# Nanobody replacements at the interface with PilT

The target was the bacterial twitching motility protein PilT.

Target sequence: MILLDTHTWVWWLTHPEKVSLSAQQTIKQATKEGEVGISAISCWEVAMLVAKGRLGFSVDVEAWVEKALSLGEMKLLELTPQIAIRATRLPGDFHGDPADRFLISTAMTHGIVLVTKDEAIHKYPHCRSIW

Starting nanobody, numbered sequentially along the chain: QVQLQESGGGLVQPGGSLRLSCAASGSISSLSTVGWYRQDPGKGRELVALIQSVGTELYAGSVKGRFTISRDNAKNTVYLEMSSLKPEDTAVYYCNAVRSLEGLSYREFWGQGTQVTVSS

Co-folded model of the target and the binder:
């Protein structure tokens, strides 16, 4: 199983050419196996981007999220109490925003790779990430 | 502006097959995704299948293995080959397309729909 960060998830559905070739190949393979994970935090981030006017949909954001999760049998990974608490206790130094900490915590808790373009996450040695 | 027109719907018995077509008024090779959704009365539209500009096909779990999406760029047409049809596949089927815009923005286009009825 792999975990997509929020930008990768949106790009995969709307701008797939902006996803790197390596990430595309990884997502395509995980899709065949039904092993693409999406965090509940990414649903919140998409809603925030719409609220801030940085995303525009022809449908309501709730309808978009429901549609996006059904694509390729993506698995919704819940924000559990354990993941939420662990996000405040990440080993080493990571000074990203709360959403990045939740994504890292989710990936580490499930023992899975995070697909992200974010350089700060790539420099963080305790979370496996690809781009 | 992209206009989409579905065709190929109809009445079919359980276990039967049907082919839907979606003709686009413009080049489908320039669209990020093209695909099919379906809707029961009083419910939202649910994904059936999608084909991306990068060649990836995405299917809803309920239709995987039974439905095949394809496109013909020369004819600006997207197809949905439906087999092993079940009564629960009864719905209005809508063609959908996405055009990428700058940043994270995109625009969606919808057809008017074609009815598929699976009934014994």
């Amino acid at each position: 199983m792999i975990l997509l960060d929020t930008h990768t998830w949106v790009w995969w559905l709307t701008h797939p050419e902006k996803v790197s070739l390596s990430a595309q190949q990884t997502i395509k393979q995980a899709t065949k196996e039904g092993e693409v994970g999406i965090s509940a935090i990414s649903c919140w981030e998409v809603a925030m981007l719409v609220a801030k006017g940085r995303l525009g949909f022809s449908v309501d954001v709730e309808a978009w999220v429901e549609k996006a999760l059904s694509l390729g049998e993506m698995k919704l990974l819940e924000l559990t109490p354990q993941i939420a608490i662990r996000a405040t206790r990440l080993p080493g130094d990571f000074h990203g925003d709360p959403a990045d900490r939740f994504l890292i915590s989710t990936a580490m808790t499930h023992g899975i790779v995070l697909v992200t373009k974010d350089e700060a996450i790539h420099k963080y040695p305790h979370c496996r990430s690809i781009w | 502006q992209v206009q989409l027109q579905e065709s190929g719907g109809g009445l079919v018995q359980p276990g039967g097959s049907l082919r839907l077509s979606c003709a686009a008024s413009g080049s489908i090779s320039s669209l990020s995704t093209v695909g099919w959704y379906r809707q029961d009365p009083g419910k939202g539209r649910e994904l059936v299948a999608l084909i991306q500009s990068v060649g990836t096909e995405l299917y809803a779990g309920s239709v995987k293995g039974r439905f095949t999406i394809s496109r013909d760029n020369a004819k600006n047409t997207v197809y949905l080959e439906m087999s092993s049809l079940k009564p629960e596949d009864t719905a209005v089927y809508y063609c959908n397309a996405v055009r990428s815009l700058e940043g994270l923005s995109y625009r969606e286009f919808w057809g008017q729909g074609t009815q598929v009825t699976v009934s014994s």

All complexes were modeled, and every binding outcome is a prediction rather than a measurement.

## CDR2 and CDR3 near the target's Trp12 and Thr14

Following Q52L in round 1, the binder was predicted to bind much more strongly. In CDR2, Gln52 had rested against the target's Trp12 and Pro16 and hydrogen-bonded to the Trp12 backbone. Leucine gave up that bond but kept the contact with both rings, which probably suited a nonpolar partner better. Elsewhere, the binder's Tyr59 backbone and Lys64 engaged the target's Glu73. The variant became the running best.

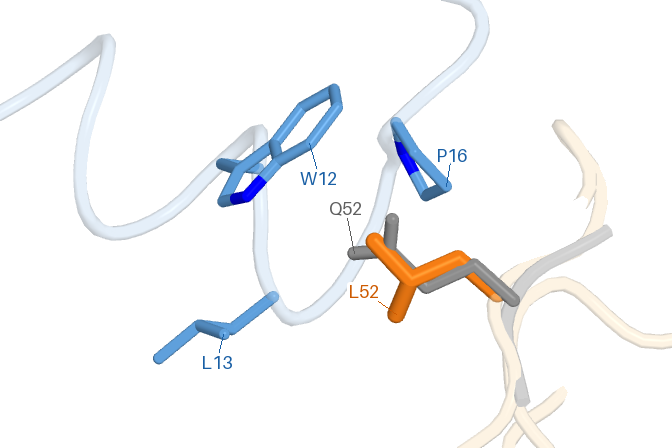
Q52L beside the target's Trp12, Leu13 and Pro16, with the old side chain in gray, the new one in orange and target residues in blue. In every panel, a dashed line is a polar contact in that particular model; the discussion ignores those that don't recur across predictions.

As for V98L + Y106F in round 2, the binder ended up with better predicted binding, and both CDR3 replacements were carried forward. Val98 had only grazed the target's Thr14, whereas the longer leucine settled against it. Phe106 kept the tyrosine's contacts with the target's Thr14 and Phe57 and added His15. The binder's Thr33 also gained a hydrogen bond to the target's Leu13 backbone. Closer packing around Thr14 may have helped, but neither replacement was tested alone.

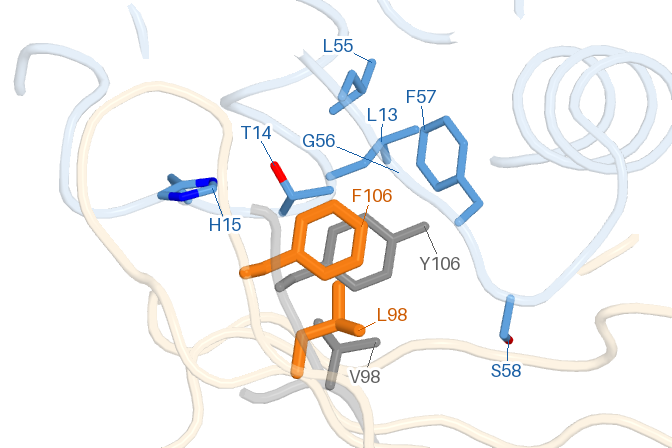
V98L + Y106F near the target's Thr14, His15 and Phe57.

In round 3, the E57S variant was built from the running best and was predicted to be neither a stronger nor a weaker binder. Neither glutamate nor serine at this CDR2 position made lasting contact with the target, which probably explained why removing the charge mattered little. Glu57 was retained.

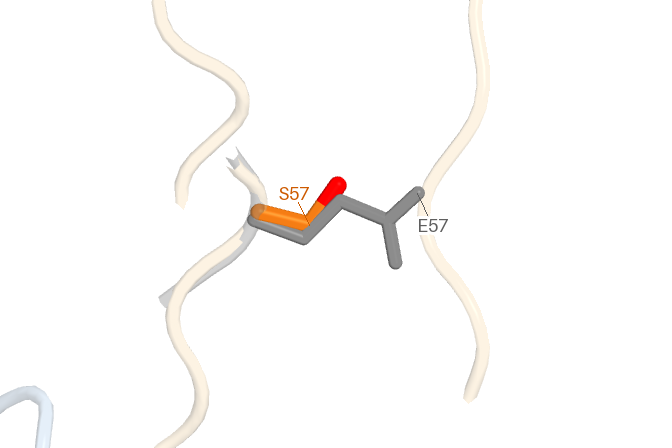
E57S, with no target residue close enough to be drawn.

## Side chains and backbone along CDR2 and CDR3

In the round 4 model, V54L + L104F appeared to leave the binder much worse at binding, and the pair was dropped. Val54 in CDR2 had nestled among the target's Trp12, Pro16 and Gln24, with its backbone hydrogen-bonded to Lys28. Leu104 in CDR3 had lain against the target's His7, Val10 and Leu49. Both new side chains were larger, but the variant could not be placed reliably, so its structure did not show whether either caused crowding.

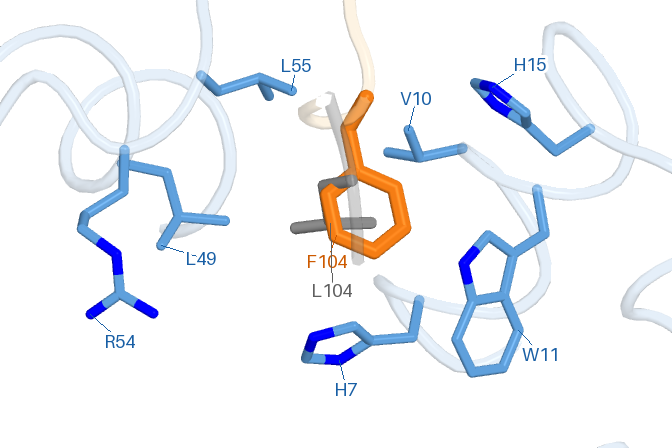
L104F near the target's His7, Val10, Trp11 and Leu55.

Following L58F + L98V + L101E in round 5, predicted binding was much weaker, and the running best stood. The binder's Leu58 had touched the target's Leu71, Leu98 had covered Thr14, and the Leu101 backbone had bonded to His15 and Lys18. The replacements added bulk at the first site, shortened the second and put a charge at the third. With no dependable complex, their effects could not be separated.

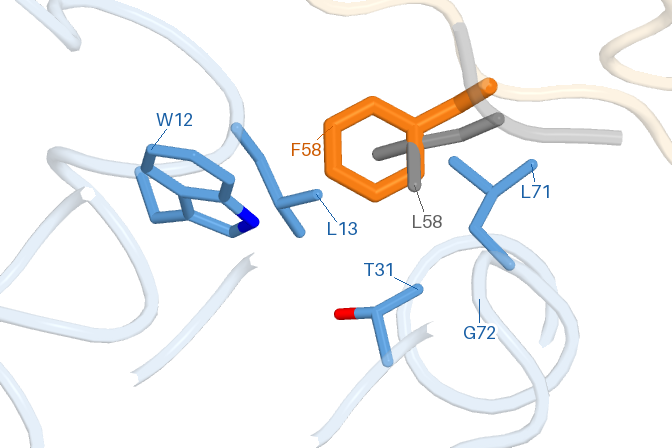
L58F near the target's Trp12, Leu13 and Leu71.

As for L52T + V54L + L58N in round 6, the binder ended up binding far worse in the prediction, and the set was discarded. Smaller, polar residues displaced the CDR2 leucines that had met the target's Trp12, Pro16 and Leu71, while position 54 grew. Loss of nonpolar surface was a plausible cause, although the binding mode was too uncertain to confirm it.

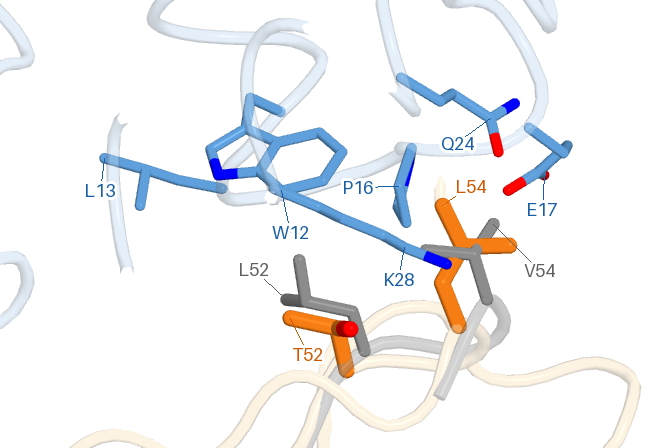
V54L and L52T near the target's Trp12, Pro16, Gln24 and Lys28.

The L101V variant of round 7, made from the running best, was predicted to be the weaker binder and was not kept. The backbone at position 101 still bonded to the target's His15 but no longer to Lys18, and the binder's Leu104 lost touch with the target's Leu49. Valine branches next to the backbone, which may have altered the shape of CDR3.

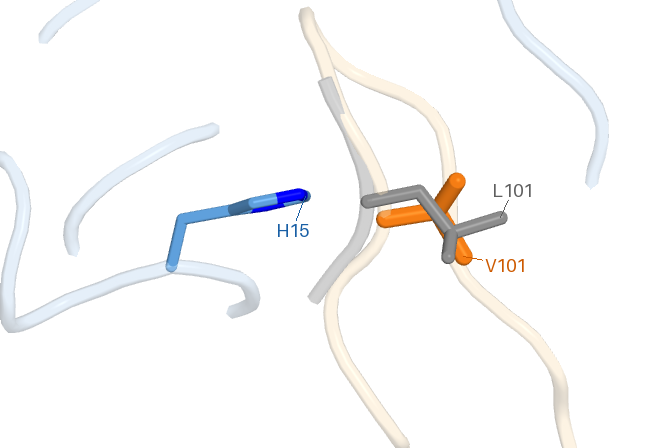
L101V beside the target's His15.

In the round 8 model, L58R + Y59S + G103A appeared to leave the binder far worse at binding, so none was adopted. Arginine brought a charge to the position facing the target's Leu71, and serine replaced a tyrosine that had only skimmed the target's Ser70, Leu71 and Gly72. Alanine could have stiffened CDR3 where the Gly103 backbone had bonded to the target's Trp11 and His15. No reliable arrangement emerged to distinguish these possibilities.

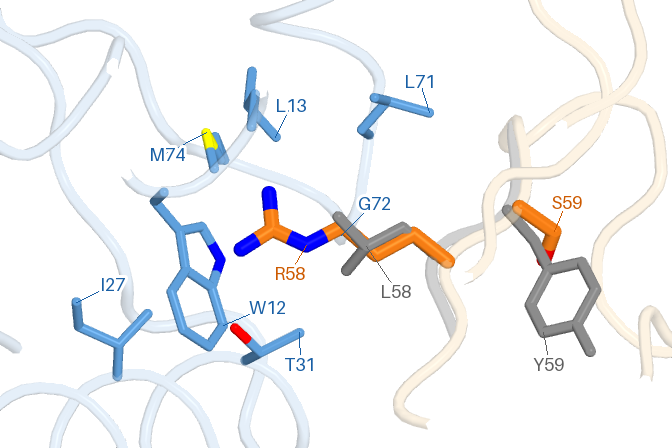
L58R and Y59S, laid onto the earlier design's pose, near the target's Trp12, Leu71 and Gly72.

Following V54I + S100Y in round 9, the binder was expected to bind much more weakly, and the running best was unchanged. Ser100 in CDR3 had sat against the target's His15 and hydrogen-bonded to Glu17. Tyrosine may have been too large there, or isoleucine too large in the space Val54 had occupied beside the target's Trp12 and Pro16. The model gave no trustworthy placement.

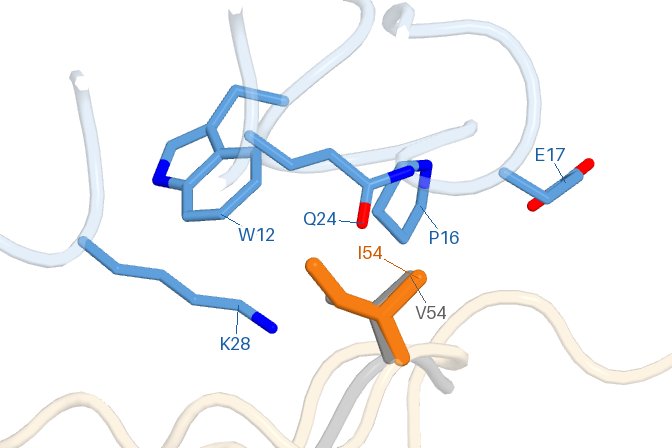
V54I, laid onto the earlier design's pose, near the target's Trp12, Pro16, Gln24 and Lys28.

As for T56D + L98N + L101Q in round 10, predicted binding ended up far worse, and the variant was set aside. In CDR2, Asp56 kept the threonine's contact with the target's Trp12 and added a salt bridge to Lys28. Asn98 exchanged nonpolar contact with the target's Thr14 for a hydrogen bond to its backbone, and the Gln101 backbone held the target's Lys18 but released His15. The new polar contacts may not have repaid the cost of shedding water and removing the leucines.

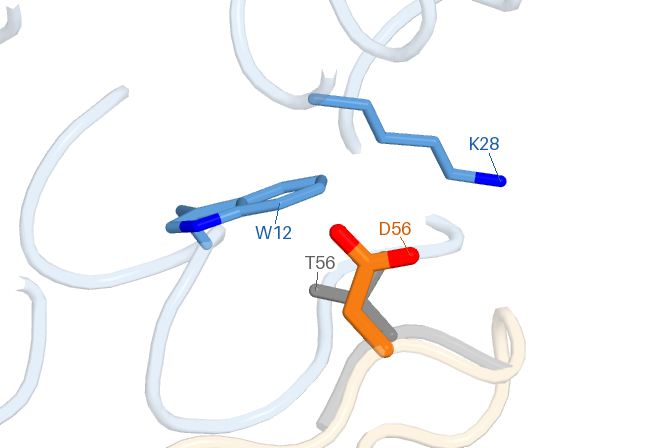
T56D beside the target's Trp12 and Lys28.

## Loop positions 101 and 54

In round 11, the L101I variant was derived from the running best and was computed to be the weaker binder, so Leu101 stayed. The backbone bonds to the target's His15 and Lys18 both survived, so their loss could not explain this result. As with valine, the binder's Leu104 parted from the target's Leu49. Both substitutes branch close to the backbone, suggesting an indirect effect on the loop.

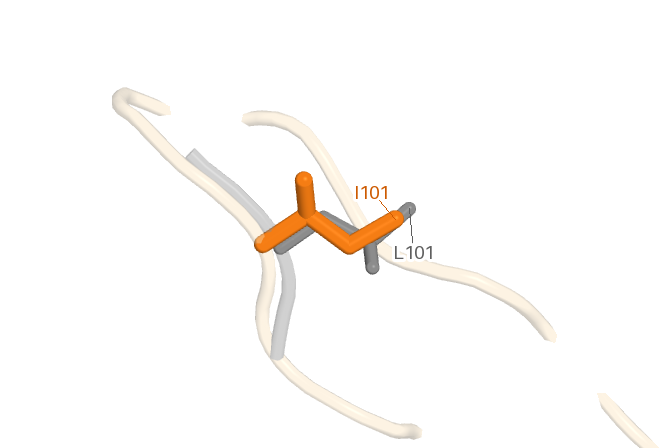
L101I, with no target residue close enough to be drawn.

In the round 12 model, V54P appeared to leave the binder much worse at binding and was rejected. Proline lost the valine's contacts with the target's Trp12, Pro16 and Gln24, and only brushed Lys28, without the backbone hydrogen bond. Its rigid ring may have reshaped the CDR2 turn. Contacts also shifted in CDR1, and the binder's Leu101 lost its bond to the target's His15.

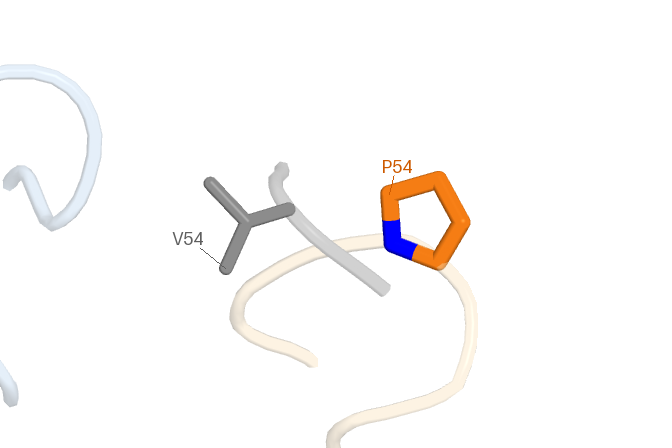
V54P, with the old binder laid onto the new pose and no target residue close enough to be drawn.

## The far side of CDR3, and CDR1

Following F106M in round 13, the binder was predicted to bind far more weakly, and Phe106 was retained. Its ring had lain against the target's Thr14, His15 and Phe57. Methionine is also nonpolar but lacks a flat, rigid face, and the variant had no well-defined position on the target. The site probably favored an aromatic ring.

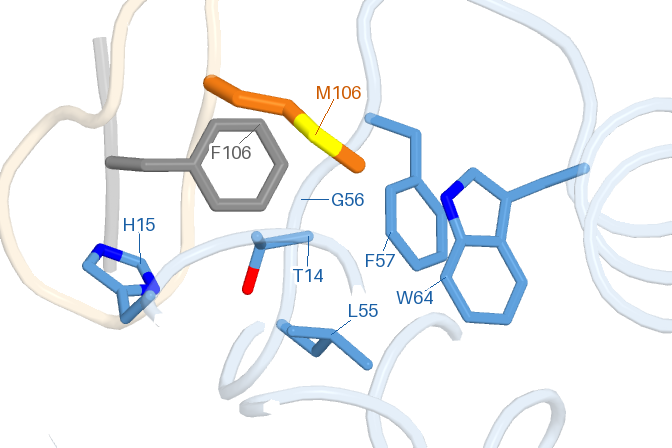
F106M near the target's Thr14, His15, Phe57 and Trp64.

As for E108N in round 14, the binder ended up with much poorer predicted binding, and the replacement was not taken forward. Glu108 had hydrogen-bonded to both the side chain and the backbone of Ser58 in a target loop. The shorter, neutral asparagine kept only the side-chain bond, and the binder's Leu101 let go of the target's His15. Glutamate's reach or charge may have helped to anchor CDR3.

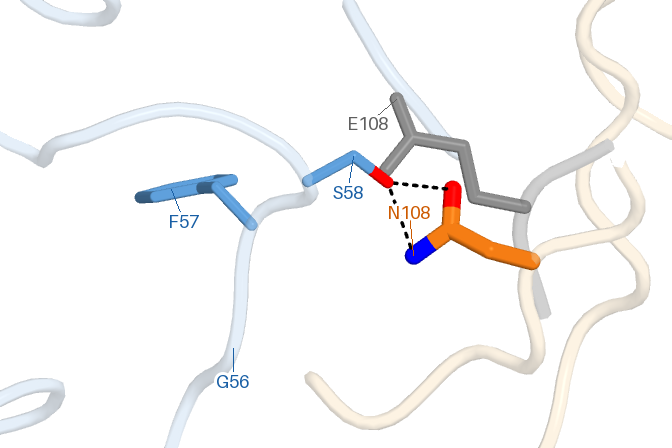
E108N beside the target's Gly56, Phe57 and Ser58.

The T33D variant of round 15, built from the running best, was predicted to be by far the weaker binder and was dropped. In CDR1, the Thr33 hydroxyl had bonded to the target's Leu13 backbone. Aspartate normally cannot donate such a bond, and its charge may have been unwelcome near a backbone carbonyl. This remained an inference, as the complex could not be modeled with confidence.

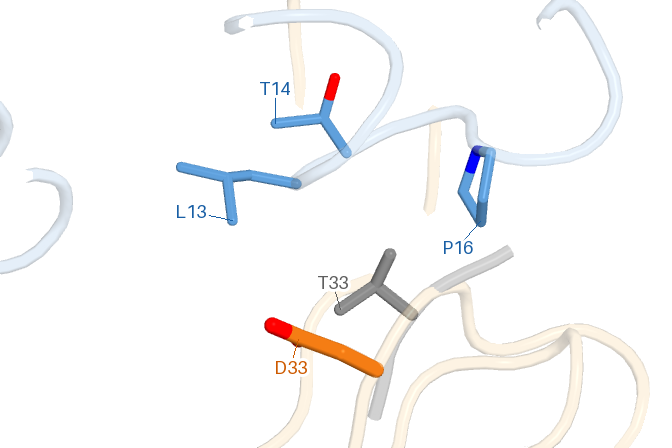
T33D near the target's Leu13, Thr14 and Pro16.

## The CDR3 tip and CDR2 position 52

In the round 16 model, G103R appeared to leave the binder worse at binding, so Gly103 remained. The arginine backbone kept the bond to the target's His15 but lost the one to Trp11, and the side chain gained no contact. The binder's Thr33 and Leu104 also lost their links to the target's Leu13 and Leu49, respectively. The turn may have benefited from glycine's flexibility, and the target's nearby Lys18 may have disfavored a positive charge.

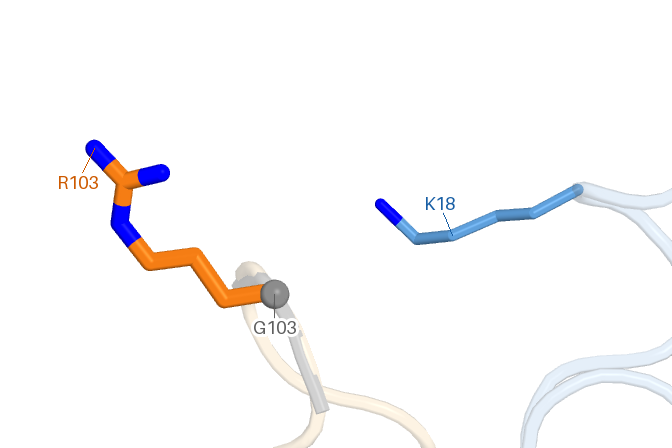
G103R beside the target's Lys18.

Following L52Q in round 17, predicted binding was weaker, and Leu52 was kept. The restored glutamine again touched the target's Trp12 and Pro16 and bonded to the Trp12 backbone, while the binder's Thr33 lost its bond to the target's Leu13. As in round 1, nonpolar character seemed worth more here than a hydrogen bond.

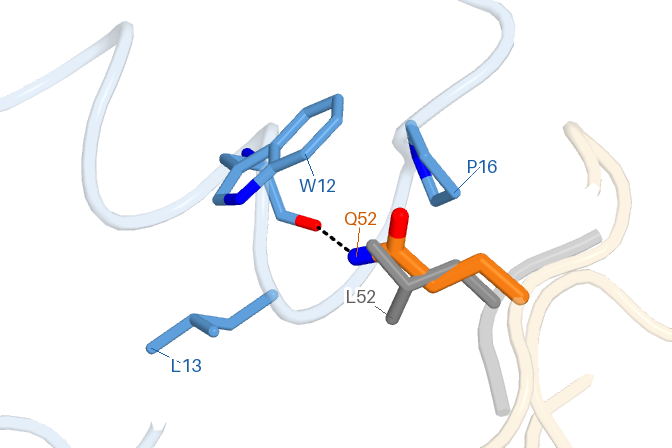
L52Q beside the target's Trp12, Leu13 and Pro16.

As for E102Q + L104F + F106Y in round 18, the binder ended up with better predicted binding and became the running best. Gln102, like the glutamate before it, scarcely reached the target's Lys18. Phe104 kept the target's His7 and Val10 and exchanged Leu49 for Trp11 and Leu55, a largely nonpolar patch plausibly suited to a ring. Tyr106 preserved the phenylalanine's contacts and added a hydrogen bond to the target's Ser58 backbone. No single replacement could be credited, but the tolerance of Phe104 here cast suspicion on V54L in round 4.

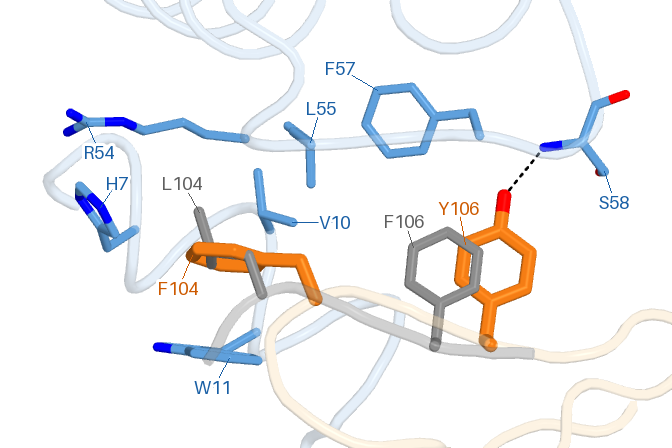
L104F and F106Y near the target's His7, Val10, Trp11, Leu55, Phe57 and Ser58.

## The interface as a whole

The round 18 design was the best overall, with a confidently modeled interface and much stronger predicted binding than the start. It carried Q52L + V98L + E102Q + L104F, with position 106 returned to tyrosine.

Final sequence: QVQLQESGGGLVQPGGSLRLSCAASGSISSLSTVGWYRQDPGKGRELVALILSVGTELYAGSVKGRFTISRDNAKNTVYLEMSSLKPEDTAVYYCNALRSLQGFSYREFWGQGTQVTVSS

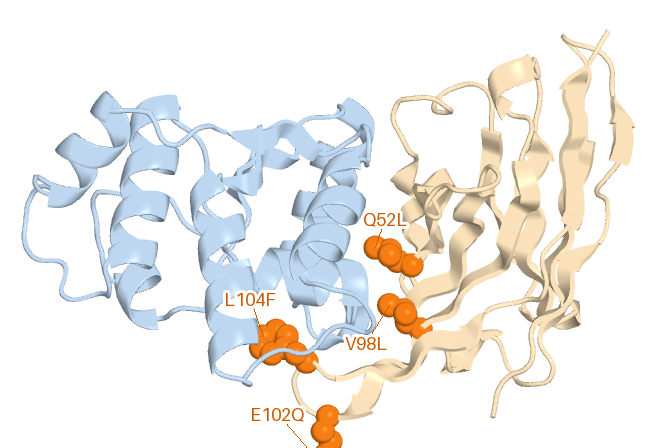
The final complex, with the target in pale blue, the binder in pale orange and side chains that differ from the start as orange spheres.

In CDR2, the predictions favored leucine at position 52 and a compact valine at 54 against the target's Trp12 and Pro16. Leu58, facing the target's Leu71, was also retained, although its substitutes were tested only in combinations.

In CDR3, they favored an aromatic ring at 106 against the target's Thr14, His15 and Phe57, and glutamate at 108 for the target's Ser58. Leu101 and Gly103 were preferred in the turn whose backbone bonded to the target's His15 and Lys18. Leu98 on the target's Thr14 and Phe104 on the patch around Val10 and Trp11 both belonged to improved designs, but neither was isolated.

The predictions argued against glutamine at binder position 52, proline at 54, aspartate at 33, valine or isoleucine at 101, arginine at 103, methionine at 106 and asparagine at 108. Overall, they favored well-fitted nonpolar and aromatic side chains with the CDR3 backbone left free to bond, and an added hydrogen bond or salt bridge did not by itself ensure a gain.